Antibody substitutions against a YheU family protein

A methionine, flexible and hydrophobic, forms the very tip of the target's chain, and the starting antibody Fv meets it with both its heavy chain (HC) and its light chain (LC). The target is a YheU family protein from Planctomycetota, or possibly one domain of it. All structures and effects here are computed, with no experimental confirmation.

Target sequence: MKIPHTQVSAEALRAIVEEFVTRDGTDYTHVAQRISDVYGLLKTGDAELHFDAETNSCNIVMRST

Starting antibody: VH: EVKLVESGGDLVKPGGSLKLSCAASGFTFSSYLMSWVRQTPDKRLEWVATINHDGSLTYYPDSVKGRFTISRDNAKNTLYLQMSSLKSEDTAMYYCARDAKGKAFVYEYWGQGTTVTVSS VL: DIELTQSPSSLTVTAGEKVTMSCKSSQSLYDEVIKKNELTWYQQKPGQPPKLLIYWASNRHSGVPDRFTGSGSGRDFTLTISSVQAEDLAVYYCQNDETLPITFGAGTKLELK

Structure prediction before any mutation:
Amino acid sequence: MKIPHTQVSAEALRAIVEEFVTRDGTDYTHVAQRISDVYGLLKTGDAELHFDAETNSCNIVMRST
Amino acid sequence: EVKLVESGGDLVKPGGSLKLSCAASGFTFSSYLMSWVRQTPDKRLEWVATINHDGSLTYYPDSVKGRFTISRDNAKNTLYLQMSSLKSEDTAMYYCARDAKGKAFVYEYWGQGTTVTVSS
Amino acid sequence: DIELTQSPSSLTVTAGEKVTMSCKSSQSLYDEVIKKNELTWYQQKPGQPPKLLIYWASNRHSGVPDRFTGSGSGRDFTLTISSVQAEDLAVYYCQNDETLPITFGAGTKLELK
Repeated sequence: MKIPHTQVSAEALRAIVEEFVTRDGTDYTHVAQRISDVYGLLKTGDAELHFDAETNSCNIVMRST
Repeated sequence: EVKLVESGGDLVKPGGSLKLSCAASGFTFSSYLMSWVRQTPDKRLEWVATINHDGSLTYYPDSVKGRFTISRDNAKNTLYLQMSSLKSEDTAMYYCARDAKGKAFVYEYWGQGTTVTVSS
Repeated sequence: DIELTQSPSSLTVTAGEKVTMSCKSSQSLYDEVIKKNELTWYQQKPGQPPKLLIYWASNRHSGVPDRFTGSGSGRDFTLTISSVQAEDLAVYYCQNDETLPITFGAGTKLELK
């Protein structure tokens, strides 16, 4: 299920994006820049939200094409 | 046994407000997405709102966005729909539905419904 | 918004006959992340709420008789009842669950002679 990023609150979207940019490491240097980059990808459609049945929430998926 | 019981449907005038409730039992309410789906007099089905398990995410179609608010009280096993600025096109049978686990926006269980009529 | 077109709008058949009904989507319902067609079928008997029949285009929900078969992919989907029983008198709805907003077809009404 694709979830339009405009269908979630600003607070929820921020939490989803923050989890995405921090999930793979302990290096939090440049987190603000990575968050900004992900917001840009969502705006252009190069990334999208997808429902995640394991968390009952949204995951960020990079558009492969 | 999964059971969903809607209440609060009534006759209201255009521009009025109404709050629907759905009492849930027979499952771990706080583990499931919950939805409202309505059936208009011409028997068409229309999705109204969805809320995730802890209430942190809500979703609405444009037809009700800004007028309707879905909420839940997991301590009381109760789902709510606050409706405001009601229009004649909001006249319908309103169903409480439990979304299937692992299959978002698939309505596995439905209540019997509560009727909302918006008429002057 | 994804539009679902169901045909025919109604059918009248004799018990024991095979019934086929169509649901056509304005856009593909194939989800590349989960690798499933996100098309759902519901049955609604007179005076009752809808009941889940088929999810992911072809998966029968628990307790649904095997005479009900969902098929199709992409934009074109079919519900088949191999031998209609008297209790199958209902309206059958398809639903998009690939993207928001969630949308339903107008239904196919099954009647028995």

Numbering runs sequentially along each chain, without an antibody numbering scheme. Antibody residues are marked HC or LC, and unmarked residues are the target's. The site joins the N-terminal loop, M1 to P4, and helical Q7 to strands bearing H50, F51, N56, S57 and V61. Each mutant is compared with the reference, the best design so far, which is initially the starting antibody.

1. What does LC L100F do to predicted affinity? It lowers it. In CDR-L3, the leucine lies against M1, I3, P4 and Q7, whereas the phenylalanine keeps only I3, and HC F105 loses its own contact with I3. The rigid ring seems to fit these surroundings less well, and the reference stays.

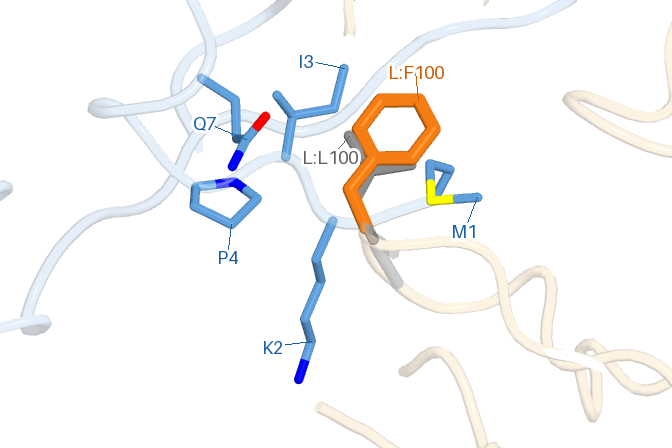
LC L100F beside target M1, K2, I3, P4 and Q7, with the old side chain gray, the new one orange and target residues blue. These views use one predicted model apiece and draw its polar contacts as dashes; the discussion ignores those that don't recur across predictions.

2. Is LC D97E with LC L100F a help or a hindrance to modelled binding? A hindrance. Either acid at LC 97 only grazes M1. This time the phenylalanine retains all the leucine's partners, but HC F105 again loses I3. That shared loss may matter, though neither substitution can take the blame alone.

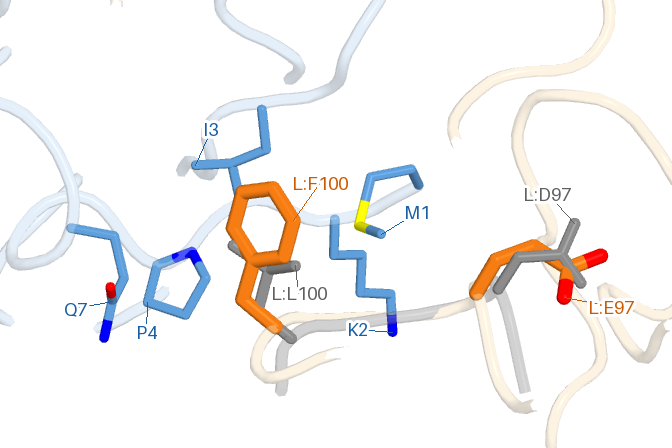
LC L100F and LC D97E near target M1, K2, I3, P4 and Q7.

3. Is the HC Y59W mutant worth pursuing? No, it is predicted to bind worse. This CDR-H2 position trades I3 for Q7 and F51. Meanwhile HC S31 loses its backbone hydrogen bond to N56, HC L33 leaves N56, and HC F105 leaves I3. The larger indole probably pushes the heavy chain out of position.

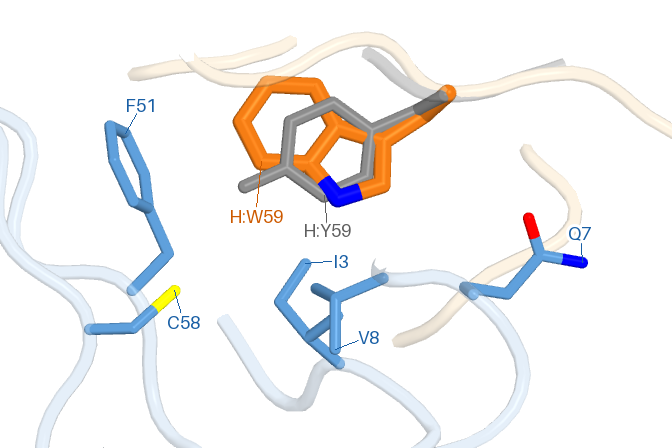
HC Y59W among target I3, Q7, V8, F51 and C58.

4. If the binder carried LC D97E and LC E98Q, would its computed binding get stronger? Yes, it would. LC 97 still just brushes M1, and LC 98 keeps its backbone-to-backbone hydrogen bond with K2. The pair lengthens one side chain and removes a negative charge, but the contacts neither explain the gain nor show which matters. Both substitutions enter the reference.

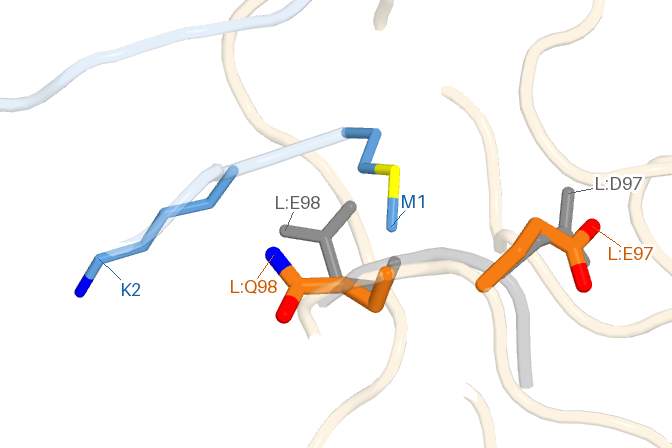
LC E98Q and LC D97E beside target M1 and K2.

5. How does HC Y59L affect predicted affinity? It raises it. The tyrosine touches I3 and V8 in the current reference, while the leucine touches only I3. HC N52 gains a hydrogen bond to the N56 backbone, HC L57 moves from S57 to F51, and LC I102 reaches M1, although LC E38 stops resting against M1 and LC L100 leaves Q7. A smaller hydrophobic side chain may let CDR-H2 settle against the strands. This mutant becomes the reference.

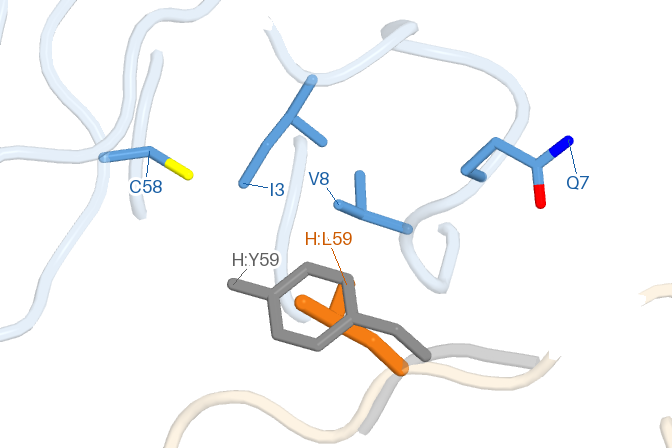
HC Y59L near target I3, Q7, V8 and C58.

6. What is the verdict on HC F105S? It is a predicted hindrance. The CDR-H3 phenylalanine lies against both M1 and F51, while serine hardly reaches M1, and LC L100 loses M1 too. A small polar residue presumably leaves this hydrophobic patch poorly covered.

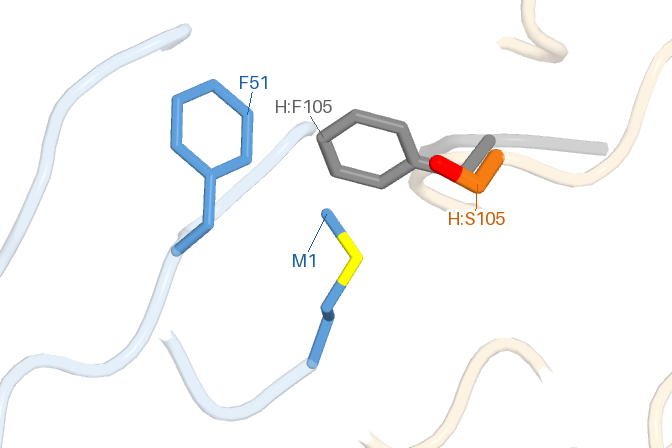
HC F105S beside target M1 and F51.

7. Is the mutant with HC L33I and HC G102E worth keeping? No, its modelled binding is weaker. Isoleucine in CDR-H1 still meets F51 and N56, and glutamate, like the glycine, only skims A53. The contacts give no explanation; altered branching or lost loop flexibility could be responsible.

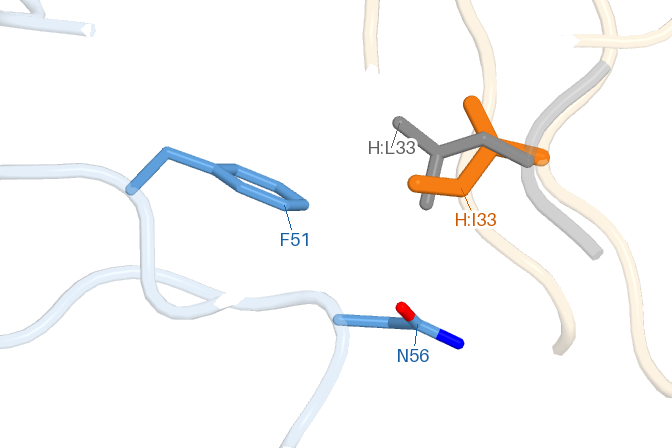
HC L33I beside target F51 and N56.

8. If the present reference carried LC L100F, would predicted binding strengthen? Yes, it would. The leucine touches M1, I3 and P4; the phenylalanine covers I3, P4 and Q7, and its backbone hydrogen-bonds to that of K2. This apparently outweighs the loss of hydrogen bonds from LC D31 and LC E38 to the M1 backbone and from LC T99 to the K2 backbone. The same substitution hurt in mutant 1, so context matters, with HC Y59L or the CDR-L3 changes perhaps accommodating the ring. It joins the reference.

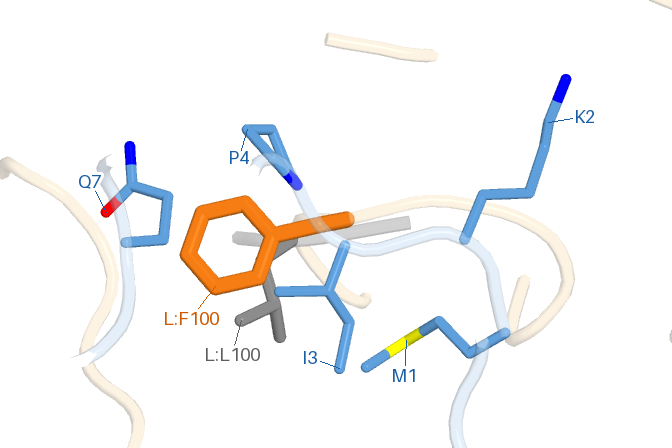
LC L100F against target M1, K2, I3, P4 and Q7.

9. What do HC L59Y and LC F100I together do to computed affinity? They lower it sharply. The tyrosine keeps I3, and the isoleucine adds M1 but lacks the K2 backbone bond. HC N52 lets go of N56 and HC L57 of F51, reversing gains from mutant 5, which suggests the tyrosine contributes. LC D31 and LC E38 regain their bonds to M1 without rescuing the mutant.

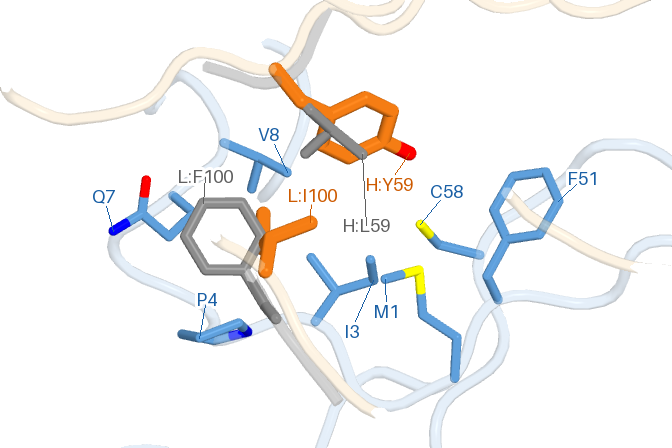
LC F100I and HC L59Y near target M1, I3, P4, Q7, V8 and F51.

10. With LC F100 in place, does HC F105S help or hinder? It hinders predicted binding greatly. Serine again gives up F51 and most of the contact with M1. Although LC D31 regains its bond to M1, HC S31 and HC N52 lose theirs to N56, suggesting that the ring also steadies neighbouring heavy-chain loops.

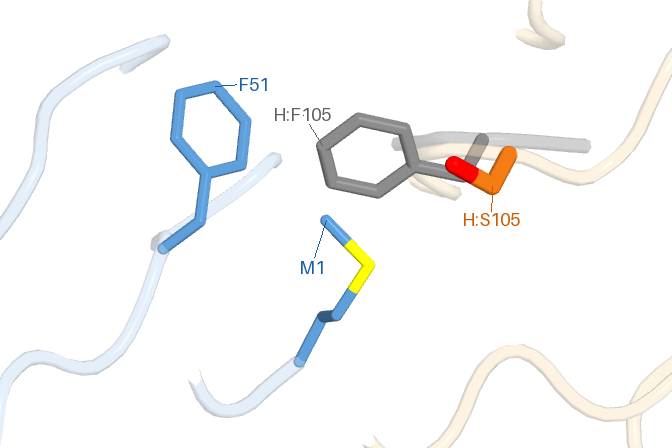
HC F105S near target M1 and F51.

11. Is LC E38D with LC I102R worth pursuing? No, it is expected to bind far worse. The shorter acid in CDR-L1 loses its faint contact with M1, while arginine still touches M1 but brings a charge to a hydrophobic neighbour. HC A100, G102 and F105 engage A53 as HC S31 and N52 lose their bonds to N56. The interface appears to shift, and either substitution could be the cause.

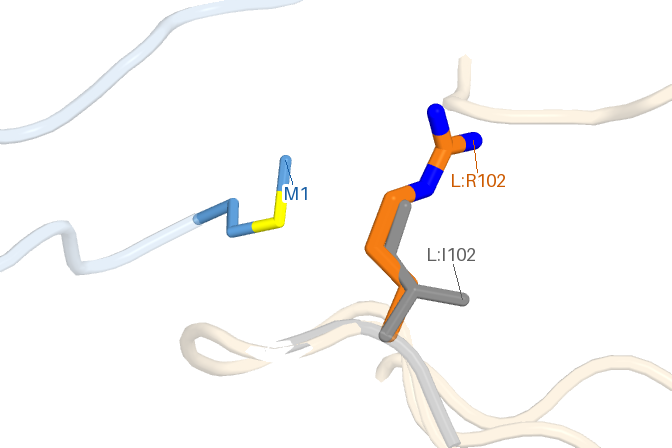
LC I102R beside target M1.

12. Would HC T58N with HC F105I strengthen modelled binding? No, it would weaken it greatly. HC 58 stays on the fringe of Q7, and isoleucine still meets M1 and F51, but HC H53 loses N56 and HC A104 loses F51. A branched side chain may be a poor replacement for the flat ring, though its effect is not isolated here.

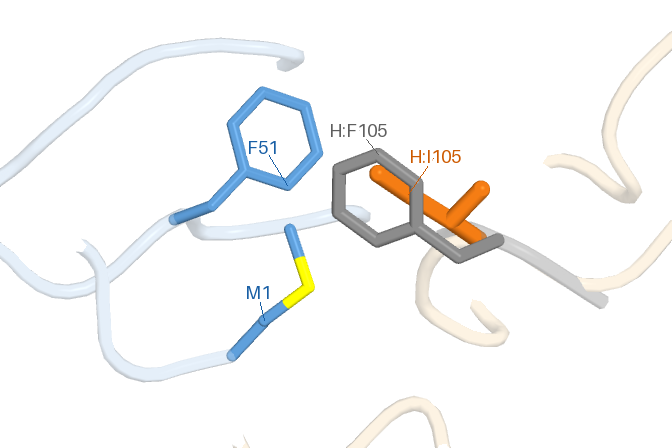
HC F105I beside target M1 and F51.

13. What happens to predicted affinity with HC F105Y? It falls. Tyrosine preserves the contacts with M1 and F51, and the only loss is LC T99 against K2. The contacts say little, but the added hydroxyl may be awkward in such hydrophobic surroundings.

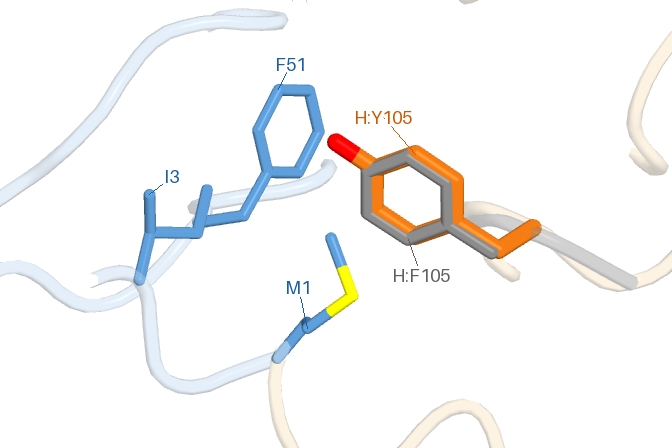
HC F105Y near target M1, I3 and F51.

14. Are HC G102N and LC Q98P a help, a hindrance or neither? A hindrance, by prediction. Asparagine grazes E54 as well as A53, and proline keeps the backbone bond with K2. HC D62 gains a hydrogen bond to Q7 and LC F100 reaches M1, but HC S31 loses its bond to N56 and LC T99 slips off K2. Both substitutions restrict the backbone, so either might strain its loop.

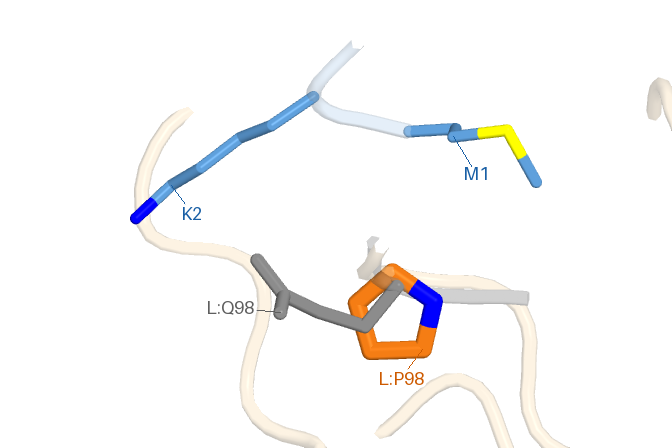
LC Q98P beside target M1 and K2.

15. Does HC F105L deserve a place in the design? No, its computed binding is worse. Leucine holds M1 but no longer reaches F51. HC A104 picks up A53, while HC N52 stops leaning on N56. Hydrophobicity alone seems insufficient without the ring's reach and shape.

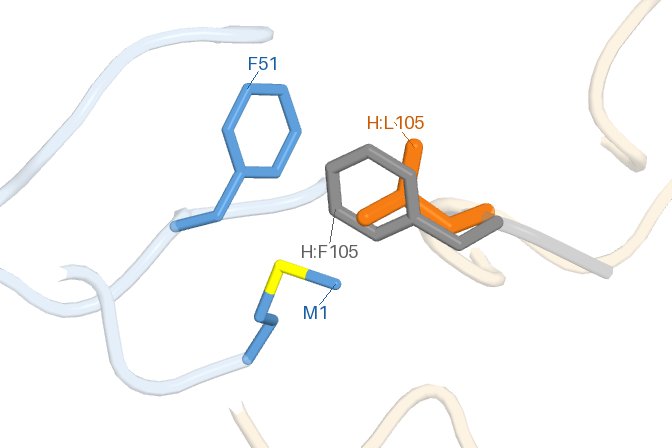
HC F105L near target M1 and F51.

16. If the binder carried LC T99D, would predicted binding get stronger? No, it would stay about the same. Aspartate rests against K2 as threonine does, with no salt bridge evident. LC D31 and LC E38 recover their bonds to the M1 backbone and LC F100 touches M1, without clear benefit. The reference is unchanged.

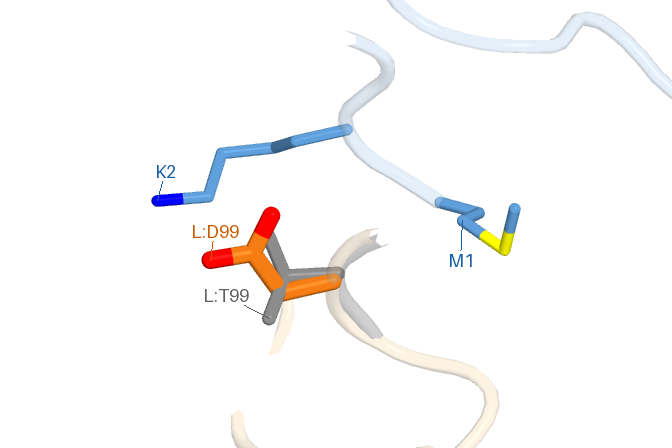
LC T99D beside target M1 and K2.

The best design is mutant 8, which carries HC Y59L with LC D97E, E98Q and L100F. It is predicted to bind far better than the starting antibody, and its modelled interface is confident.

Final antibody: VH: EVKLVESGGDLVKPGGSLKLSCAASGFTFSSYLMSWVRQTPDKRLEWVATINHDGSLTLYPDSVKGRFTISRDNAKNTLYLQMSSLKSEDTAMYYCARDAKGKAFVYEYWGQGTTVTVSS VL: DIELTQSPSSLTVTAGEKVTMSCKSSQSLYDEVIKKNELTWYQQKPGQPPKLLIYWASNRHSGVPDRFTGSGSGRDFTLTISSVQAEDLAVYYCQNEQTFPITFGAGTKLELK

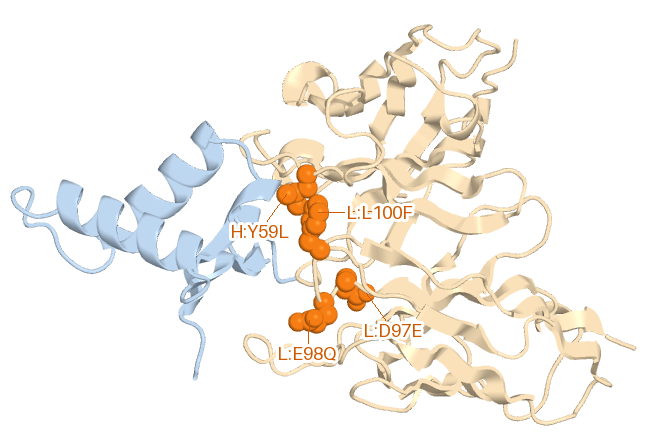
The final complex, with the target pale blue, the binder pale orange and the side chains that differ from the start as orange spheres.

The predictions favor hydrophobic cover for M1, I3, P4 and F51. Phenylalanine at HC 105 spans M1 and F51, supported by LC I102 on M1 and by HC L33, L57 and A104 on F51. Against I3, leucine at HC 59 outperforms tyrosine, and tryptophan does worse than tyrosine. Phenylalanine at LC 100 covers I3, P4 and Q7, but pays off only alongside the other retained substitutions.

Around this core, the modelled interface favors backbone bonds from LC 98 and 100 to K2, and hydrogen bonds from HC S31 and N52 to N56, which several weaker mutants lose. LC D31 bonds to H50, LC V33 covers H50 and V61, and framework HC K65 bonds to Q7, though none of these three is varied. Extra hydrogen bonds to the M1 backbone bring no dependable gain. The predictions argue against serine, leucine or tyrosine at HC 105 and bulky rings at HC 59. From paired substitutions only, they also caution against isoleucine at HC 105, arginine at LC 102 and replacing the glycine at HC 102.